How do you grip a protein surface where charged side chains sit right beside greasy ones? Burying a charge means stripping away its water, so a binder has to offer something in return while still covering the hydrophobic patches nearby. That is the problem posed by our target, an HTH iclR-type domain-containing protein from Amycolatopsis.

Here is the target sequence, which may be one domain of that protein: MASDRPASPSVDRTLTVLETLVEAGEGLTLTALARATEIPLATCASIVYTLESRGYARRRVVGRSHFWRATTRLYEIAAPLAGETLPARSR

And here is our starting antibody Fv: VH: QVQLVQSGAEVKKPGASVKVSCKASGYKFFIYITEWVRQAPRQGLEWMGEINGRKDSARLNQKFKDRVTMTRDTSTSTVYMELSSLRSEDTAVYYCARLGAGGTLSYWGQGTLVTVSS VL: DIVMTQTPLSLSVTPGQPASISCRSSQSLDYIFGNTHLYWYLHKPGQPPQLLIYEDSNRASGVPDRFSGSGSGTDFTLKISRVEAEDVGVYYCMQLTEPRITFGGGTKVEIK

The predicted pose of the binder on its target:
């Protein structure tokens, strides 16, 4: 409930989570993600499972910990916006 | 390499303020939270609060809320912790640390000794 | 606030012998999504704290396998199978949940 309220808070939170996962790169646990985004843990869980079902996120299991990261799907759907070719860059 | 370099030791009188800096390098500063933890002599580790590099927001330990300000300067990748109205029990080593991917504090500054003596 | 209680407060250990440190939280640190909010750190004199164990039982990179973490719910244990001179220091458990981080009171490990 911030002063610059989005028209759809759930969409805003989803984009925030996705952007955070992209920028982190190495993967985040739900605890780390929730703290970084300031979104409640259960909401973050709902969002990452939705992103996983649509192919935008995946998890890696280390012991009992799940590390969530963005996939290349975001890159793939952006190709038409770049015009001719999908940008291939590390930066 | 990931590095956190803190400002040097300080000696202060009761009632004064101290501002400790923590300069980050080797990572994208704005996407990570920086934690502040202190240890007084013969005492345990005490969490003071954190500053979110992305949202320019701080979350503070209630014990210190009226005396602590945490700020950031993204252009220099530096965070600051300012503790005001110092007391002798605030004598401690103050650490900054990066909150990492697994909720881990793997990268710490070298520590800043703040001595408050009357 | 989640209170973290460590026992014992100190240990004096003959080199090569095992050590066991207990950490109890005032509420469960297990979460239904597969996360455990429990971490172990070693604080050696003159150095910043060093991460040993994350999320209950995962060893951090570079940590010898003589260190192991276990537990669930509110009761957690750090074990050192054979204590070495380099293991001297104060061990802390830490919880990471909302709204705040808390540390246990610490357990000092010394060589006898």
């Amino acid at each position: 409930m911030a002063s610059d309220r989005p028209a759809s808070p759930s969409v805003d939170r989803t984009l925030t989570v996705l952007e955070t996962l992209v920028e982190a790169g190495e993967g985040l646990t739900l605890t780390a993600l929730a703290r970084a985004t300031e979104i409640p843990l259960a909401t973050c869980a709902s969002i990452v499972y939705t992103l996983e079902s649509r192919g935008y996120a995946r998890r890696r299991v280390v012991g009992r910990s799940h590390f969530w990261r963005a996939t290349t799907r975001l890159y793939e759907i952006a190709a038409p916006l770049a015009g001719e070719t999908l940008p291939a860059r590390s930066r | 390499q990931v590095q956190l370099v803190q400002s040097g030791a300080e000696v202060k009188k009761p009632g004064a303020s101290v501002k400790v800096s923590c300069k980050a390098s080797g990572y994208k500063f704005f996407i990570y939270i920086t934690e502040w933890v202190r240890q007084a002599p013969r005492q345990g580790l005490e969490w003071m609060g954190e500053i979110n590099g992305r949202k320019d927001s701080a979350r503070l330990n209630q014990k210190f809320k009226d005396r602590v300000t945490m700020t950031r300067d993204t252009s220099t990748s530096t965070v600051y912790m300012e503790l005001s109205s110092l007391r002798s029990e605030d004598t401690a080593v103050y650490y900054c640390a990066r909150l990492g991917a697994g909720g881990t504090l793997s990268y710490w500054g070298q520590g800043t000794l703040v001595t408050v003596s009357s | 606030d989640i209170v973290m209680t460590q026992t014992p407060l100190s240990l004096s250990v003959t080199p090569g012998q095992p050590a066991s440190i207990s950490c109890r939280s005032s509420q469960s640190l297990d979460y239904i999504f597969g996360n455990t909010h429990l971490y172990w750190y070693l604080h050696k004199p003159g150095q910043p704290p060093q991460l040993l164990i994350y999320e209950d039982s995962n060893r951090a990179s570079g940590v010898p396998d003589r260190f192991s973490g276990s537990g669930s719910g509110t009761d957690f244990t750090l074990k050192i199978s054979r204590v070495e001179a380099e293991d001297v220091g104060v061990y802390y458990c830490m919880q990471l949940t909302e709204p705040r981080i808390t540390f246990g009171g610490g357990t000092k490990v010394e060589i006898k």

Every structure and binding effect I describe comes from computation, and none has been measured. Numbering runs sequentially along each chain. I label antibody residues heavy or light; the rest belong to the target. Each round modifies the best design so far, which I call the reference, and is judged against it.

We begin with heavy I33E in CDR-H1, where the isoleucine rests against the target's Arg35. The substitution is predicted to diminish binding. An acid beside an arginine sounds attractive, but the glutamate cannot be placed with confidence, so we may be giving up packing without getting a salt bridge.

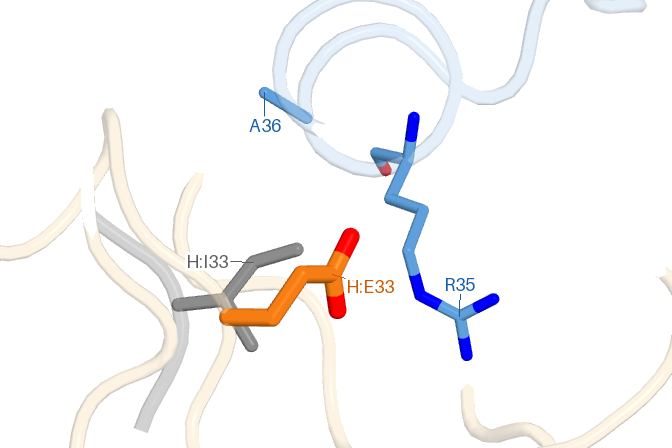
Heavy I33E near target Arg35 and Ala36, with the old side chain gray, the new one orange and target residues blue. Each close-up shows one of several predicted models, with close polar atoms joined by dashes; the text counts only contacts that most of the models share.

Round two pairs heavy G102A with light H37Q. The CDR-H3 glycine only grazes Thr29 and Phe67, while the CDR-L1 histidine contacts and hydrogen-bonds to Thr31. This is a predicted gain, and both enter the reference. The alanine meets Phe67, the glutamine stays against Thr31, and light Asn35 picks up Arg64, although some light-chain packing is lost. A methyl against an aromatic ring is a plausible benefit, but we cannot divide the credit.

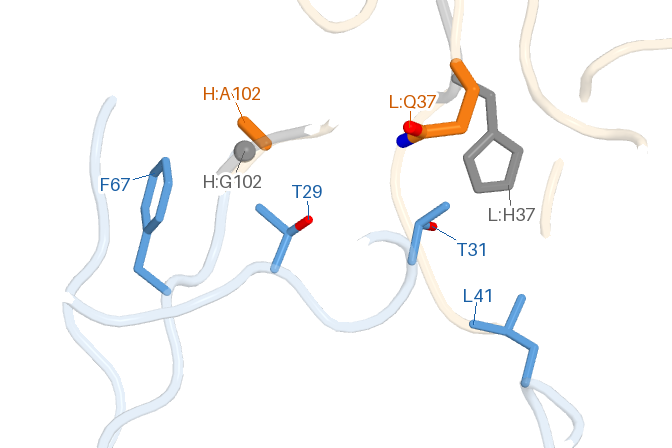
Heavy G102A and light H37Q with target Thr29, Thr31, Leu41 and Phe67.

Next comes heavy K55Y in CDR-H2. The lysine hydrogen-bonds to the Thr37 backbone and leans on Glu38. Tyrosine is expected to help, and we keep it. The hydrogen bond goes, but the ring lies against both residues, suggesting that broad coverage is worth more here.

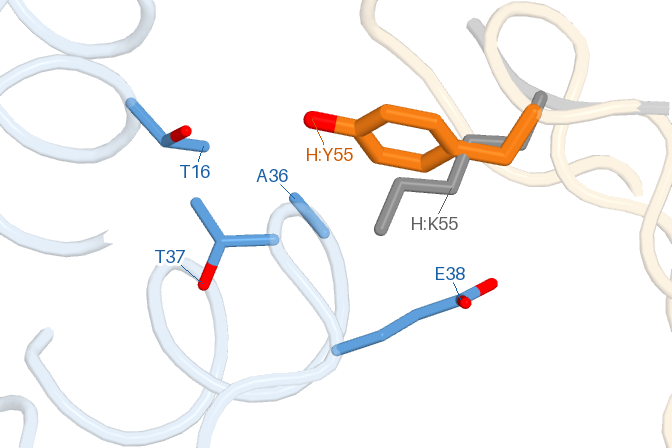
Heavy K55Y with target Thr16, Ala36, Thr37 and Glu38.

Now consider light P99Q/I101W in CDR-L3. The proline's backbone hydrogen-bonds to Arg35, which the isoleucine hardly reaches. The result is a predicted loss. Glutamine only brushes Arg35, tryptophan finds no lasting partner, and neighboring contacts shift. Perhaps the added bulk disturbs the loop, though neither substitution is tested alone.

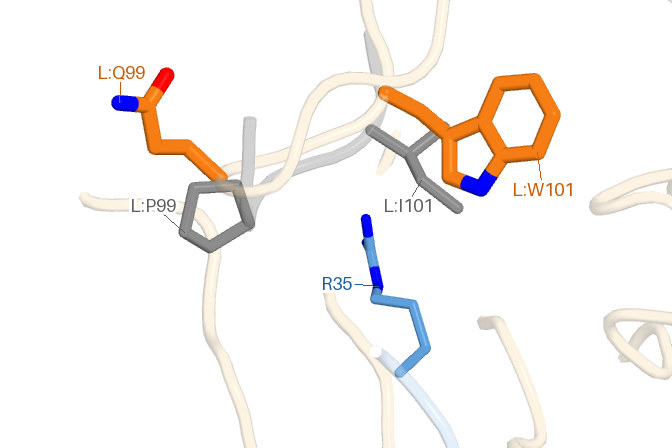
Light P99Q/I101W beside target Arg35.

Round five combines heavy S57H and light L96Y. The serine hydrogen-bonds to Glu38, and the leucine touches Thr31 and Arg35. Predicted binding is essentially unchanged, so the reference stands. Histidine keeps the bond and adds packing on Glu38, while tyrosine holds Arg35 but loses Thr31. These effects may cancel.

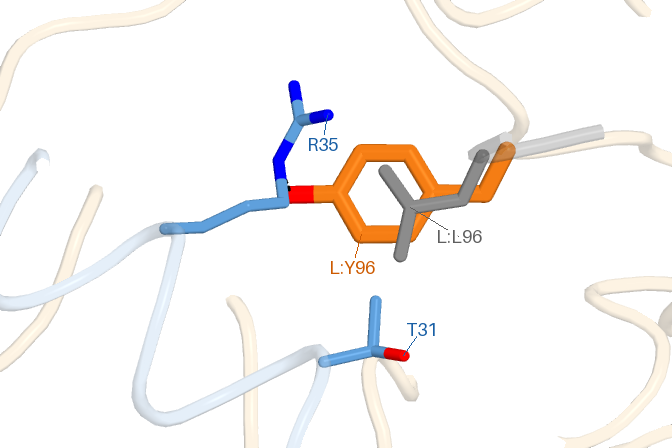
Light L96Y with target Thr31 and Arg35.

With heavy A102H, we revisit the alanine that sits against Phe67. This is expected to hurt. Histidine still reaches Phe67, and its backbone bonds to Thr29, but hydrogen bonds to Glu23 and Arg35 disappear elsewhere. My inference is that making room for a larger side chain unsettles the wider interface.

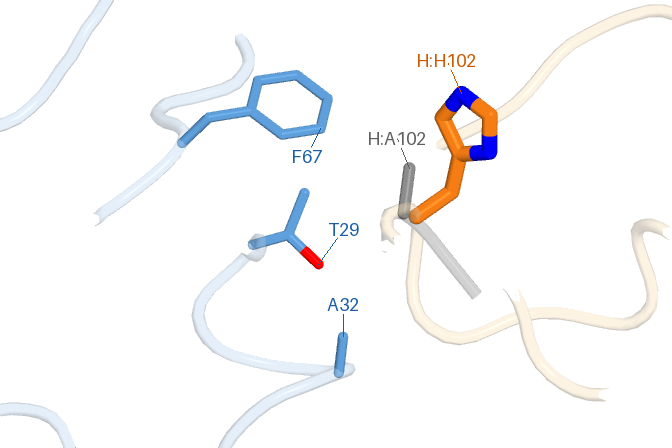
Heavy A102H with target Thr29, Ala32 and Phe67.

What about light L96H/R100E? The leucine contacts Thr31 and Arg35, and the arginine lies at the edge of Arg35's reach. The prediction is a tie, and we keep neither. Histidine rests on Arg35 and bonds to it through the backbone, but the glutamate makes no stable contact, so the reversed charge may be too remote to matter.

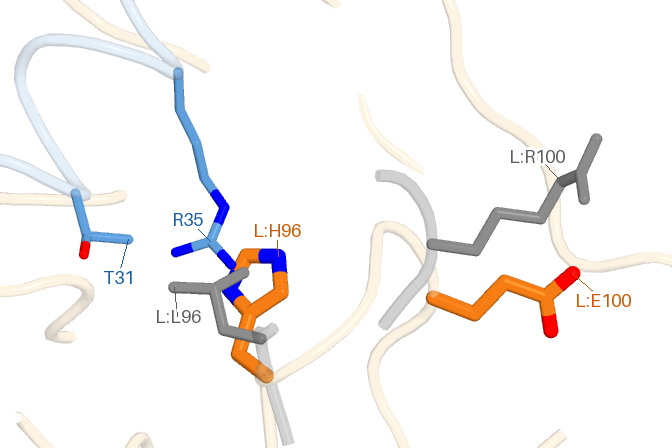
Light L96H/R100E with target Thr31 and Arg35.

Round eight brings heavy I31N and light E55Q. The CDR-H1 isoleucine covers Glu23 and Ala24 on a target helix; the CDR-L2 glutamate hydrogen-bonds to Ser65. Here we see a large predicted loss. Glutamine preserves the Ser65 bond, whereas asparagine scarcely meets Glu23 and leaves Ala24. Lost hydrophobic packing is the likelier cause, although removing the light-chain charge could contribute.

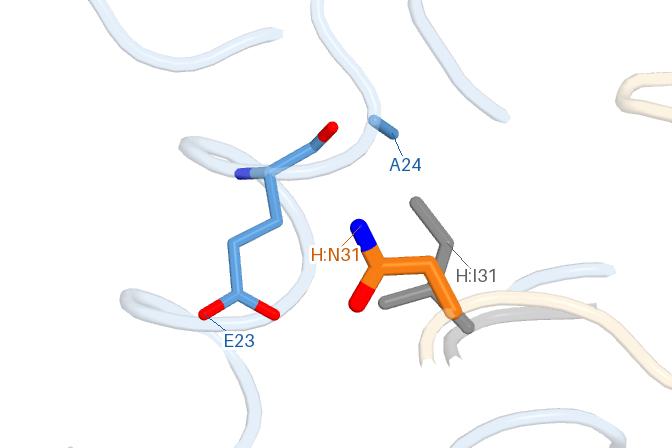
Heavy I31N with target Glu23 and Ala24.

Then we have heavy R98N with light Y31M. The arginine has no consistent target contact, and the tyrosine lies against Leu41. Modelled binding hardly moves, leaving the reference in place. Methionine also covers Leu41, which suggests that this contact does not require a ring.

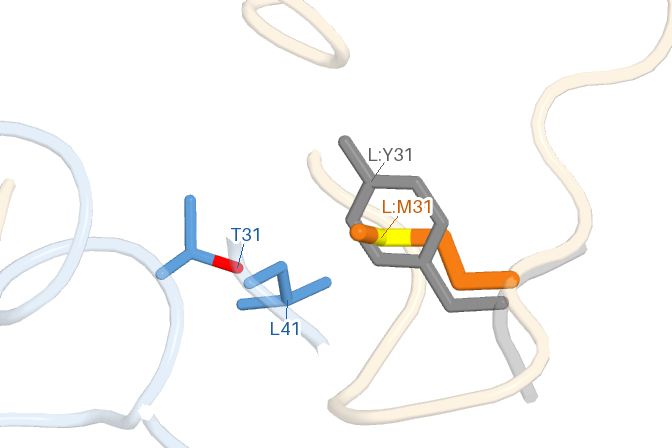
Light Y31M with target Thr31 and Leu41.

Light N35F replaces a CDR-L1 asparagine that touches Arg64 and hydrogen-bonds to its backbone. It is predicted to be neutral and is set aside. Phenylalanine turns to Leu30 and Leu41, apparently exchanging a polar contact for hydrophobic ones of similar value.

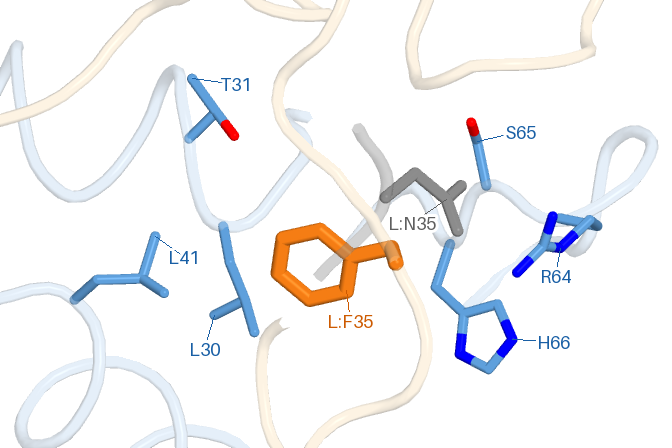
Light N35F with target Leu30, Thr31, Leu41, Arg64, Ser65 and His66.

Light N35F/D56G replaces that asparagine again, along with a CDR-L2 aspartate that forms a salt bridge to Arg64. Expected binding stays level, and the reference holds. Phenylalanine again finds Leu30 and Leu41, while glycine makes no steady contact. The bridge seems dispensable in this setting, perhaps because water competes for both charges.

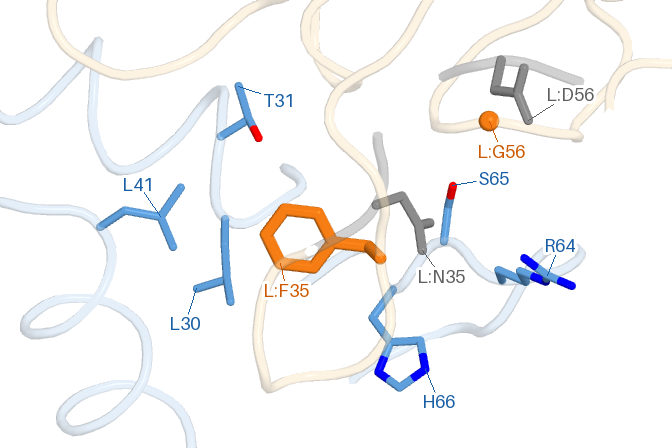
Light N35F/D56G with target Leu30, Thr31, Leu41, Arg64, Ser65 and His66.

Round twelve is light P99Y, at the proline whose backbone bonds to Arg35. There is no appreciable predicted change, so proline stays. Tyrosine only skims Arg35, implying that losing this bond is not enough to explain round four.

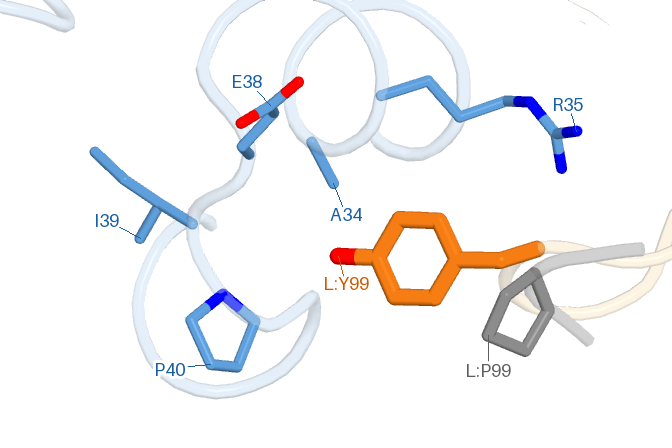
Light P99Y with target Ala34, Arg35, Glu38, Ile39 and Pro40.

Heavy I31V shortens the side chain covering Glu23 and Ala24. It is predicted to bind about as well as the reference, which we retain. Valine keeps both contacts. Set beside the asparagine in round eight, this suggests that nonpolar character matters more than exact length.

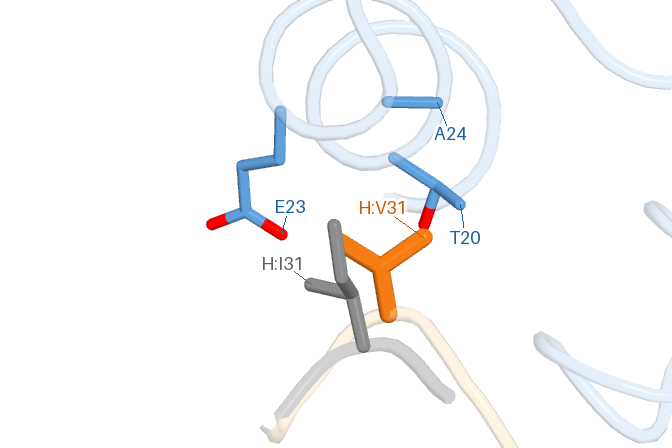
Heavy I31V with target Thr20, Glu23 and Ala24.

Light N35Q lengthens the amide side chain that bonds to the Arg64 backbone. The computed outcome is a draw, and asparagine remains. Glutamine loses that bond and makes only glancing contact with Leu30 and His66, another sign that this position is tolerant.

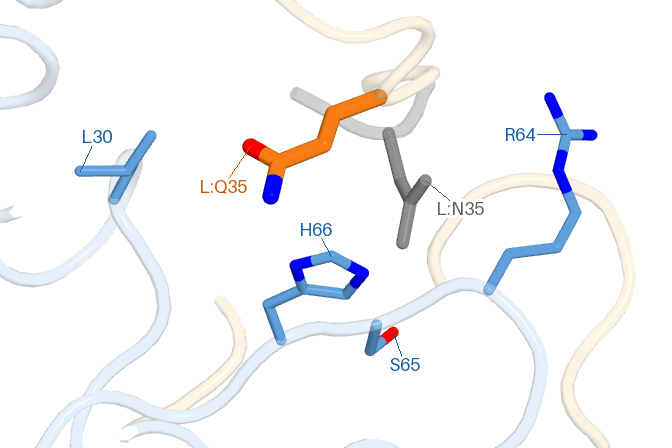
Light N35Q with target Leu30, Arg64, Ser65 and His66.

Now take heavy I33V/L99D, where both old side chains press against Arg35. The pair is predicted to boost binding and becomes the reference. Valine maintains the packing, and the CDR-H3 aspartate forms a salt bridge to Arg35. Heavy Glu35 gains one too, and heavy Asn52 bonds to the arginine's backbone, while light-chain backbone bonds to it are lost. Better charge pairing probably helps, though the smaller valine may contribute by making room.

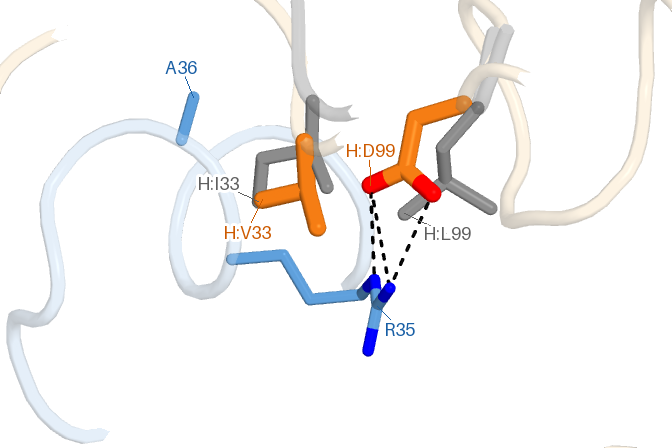
Heavy I33V/L99D with target Arg35 and Ala36.

Heavy A101G removes a CDR-H3 methyl that touches Phe67, at a residue whose backbone hydrogen-bonds to Thr29. This is expected to hurt, so alanine stays. Glycine keeps the backbone bonds but loses Phe67, and heavy Thr104 releases Arg35. Reduced packing and a looser loop are both plausible reasons.

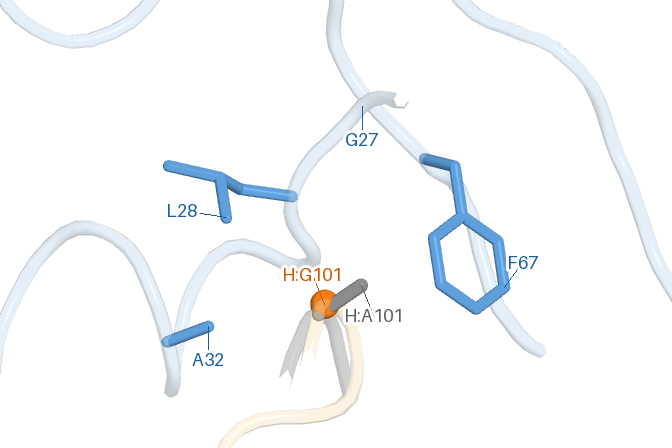
Heavy A101G with target Gly27, Leu28, Ala32 and Phe67.

The best design is therefore the one from round fifteen, carrying heavy I33V/K55Y/L99D/G102A and light H37Q. It represents a large predicted gain over the start, and its interface is modelled with confidence.

Here is its sequence: VH: QVQLVQSGAEVKKPGASVKVSCKASGYKFFIYVTEWVRQAPRQGLEWMGEINGRYDSARLNQKFKDRVTMTRDTSTSTVYMELSSLRSEDTAVYYCARDGAAGTLSYWGQGTLVTVSS VL: DIVMTQTPLSLSVTPGQPASISCRSSQSLDYIFGNTQLYWYLHKPGQPPQLLIYEDSNRASGVPDRFSGSGSGTDFTLKISRVEAEDVGVYYCMQLTEPRITFGGGTKVEIK

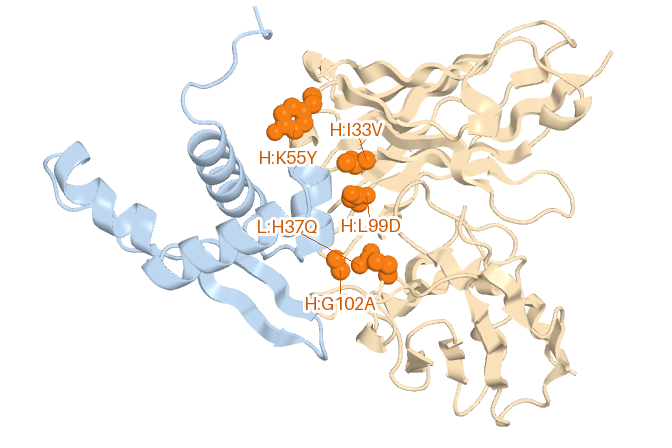
The whole final complex, with the target pale blue, the binder pale orange and side chains that differ from the start as orange spheres.

So what does this target want? The predictions favor surrounding Arg35 with acids, here heavy Glu35, Glu50 and Asp99, while heavy Val33 and light Leu96 supply packing. They favor alanines at heavy 101 and 102, whose methyls meet Phe67 as their backbones hold Thr29. They also favor a branched hydrophobic residue at heavy 31 over Glu23 and Ala24, and a tyrosine at heavy 55 across Thr37 and Glu38. Light Gln37 supplies a hydrogen bond to Thr31, while light 31, 35 and 96 appear to allow some freedom.

The same predictions argue against glutamate at heavy 33, glycine at heavy 101 and histidine at heavy 102, and, less directly, against a polar residue at heavy 31 or added bulk at light 101. Above all, they favor a complementary charge where it can actually pair with its partner and leave the neighboring packing in place.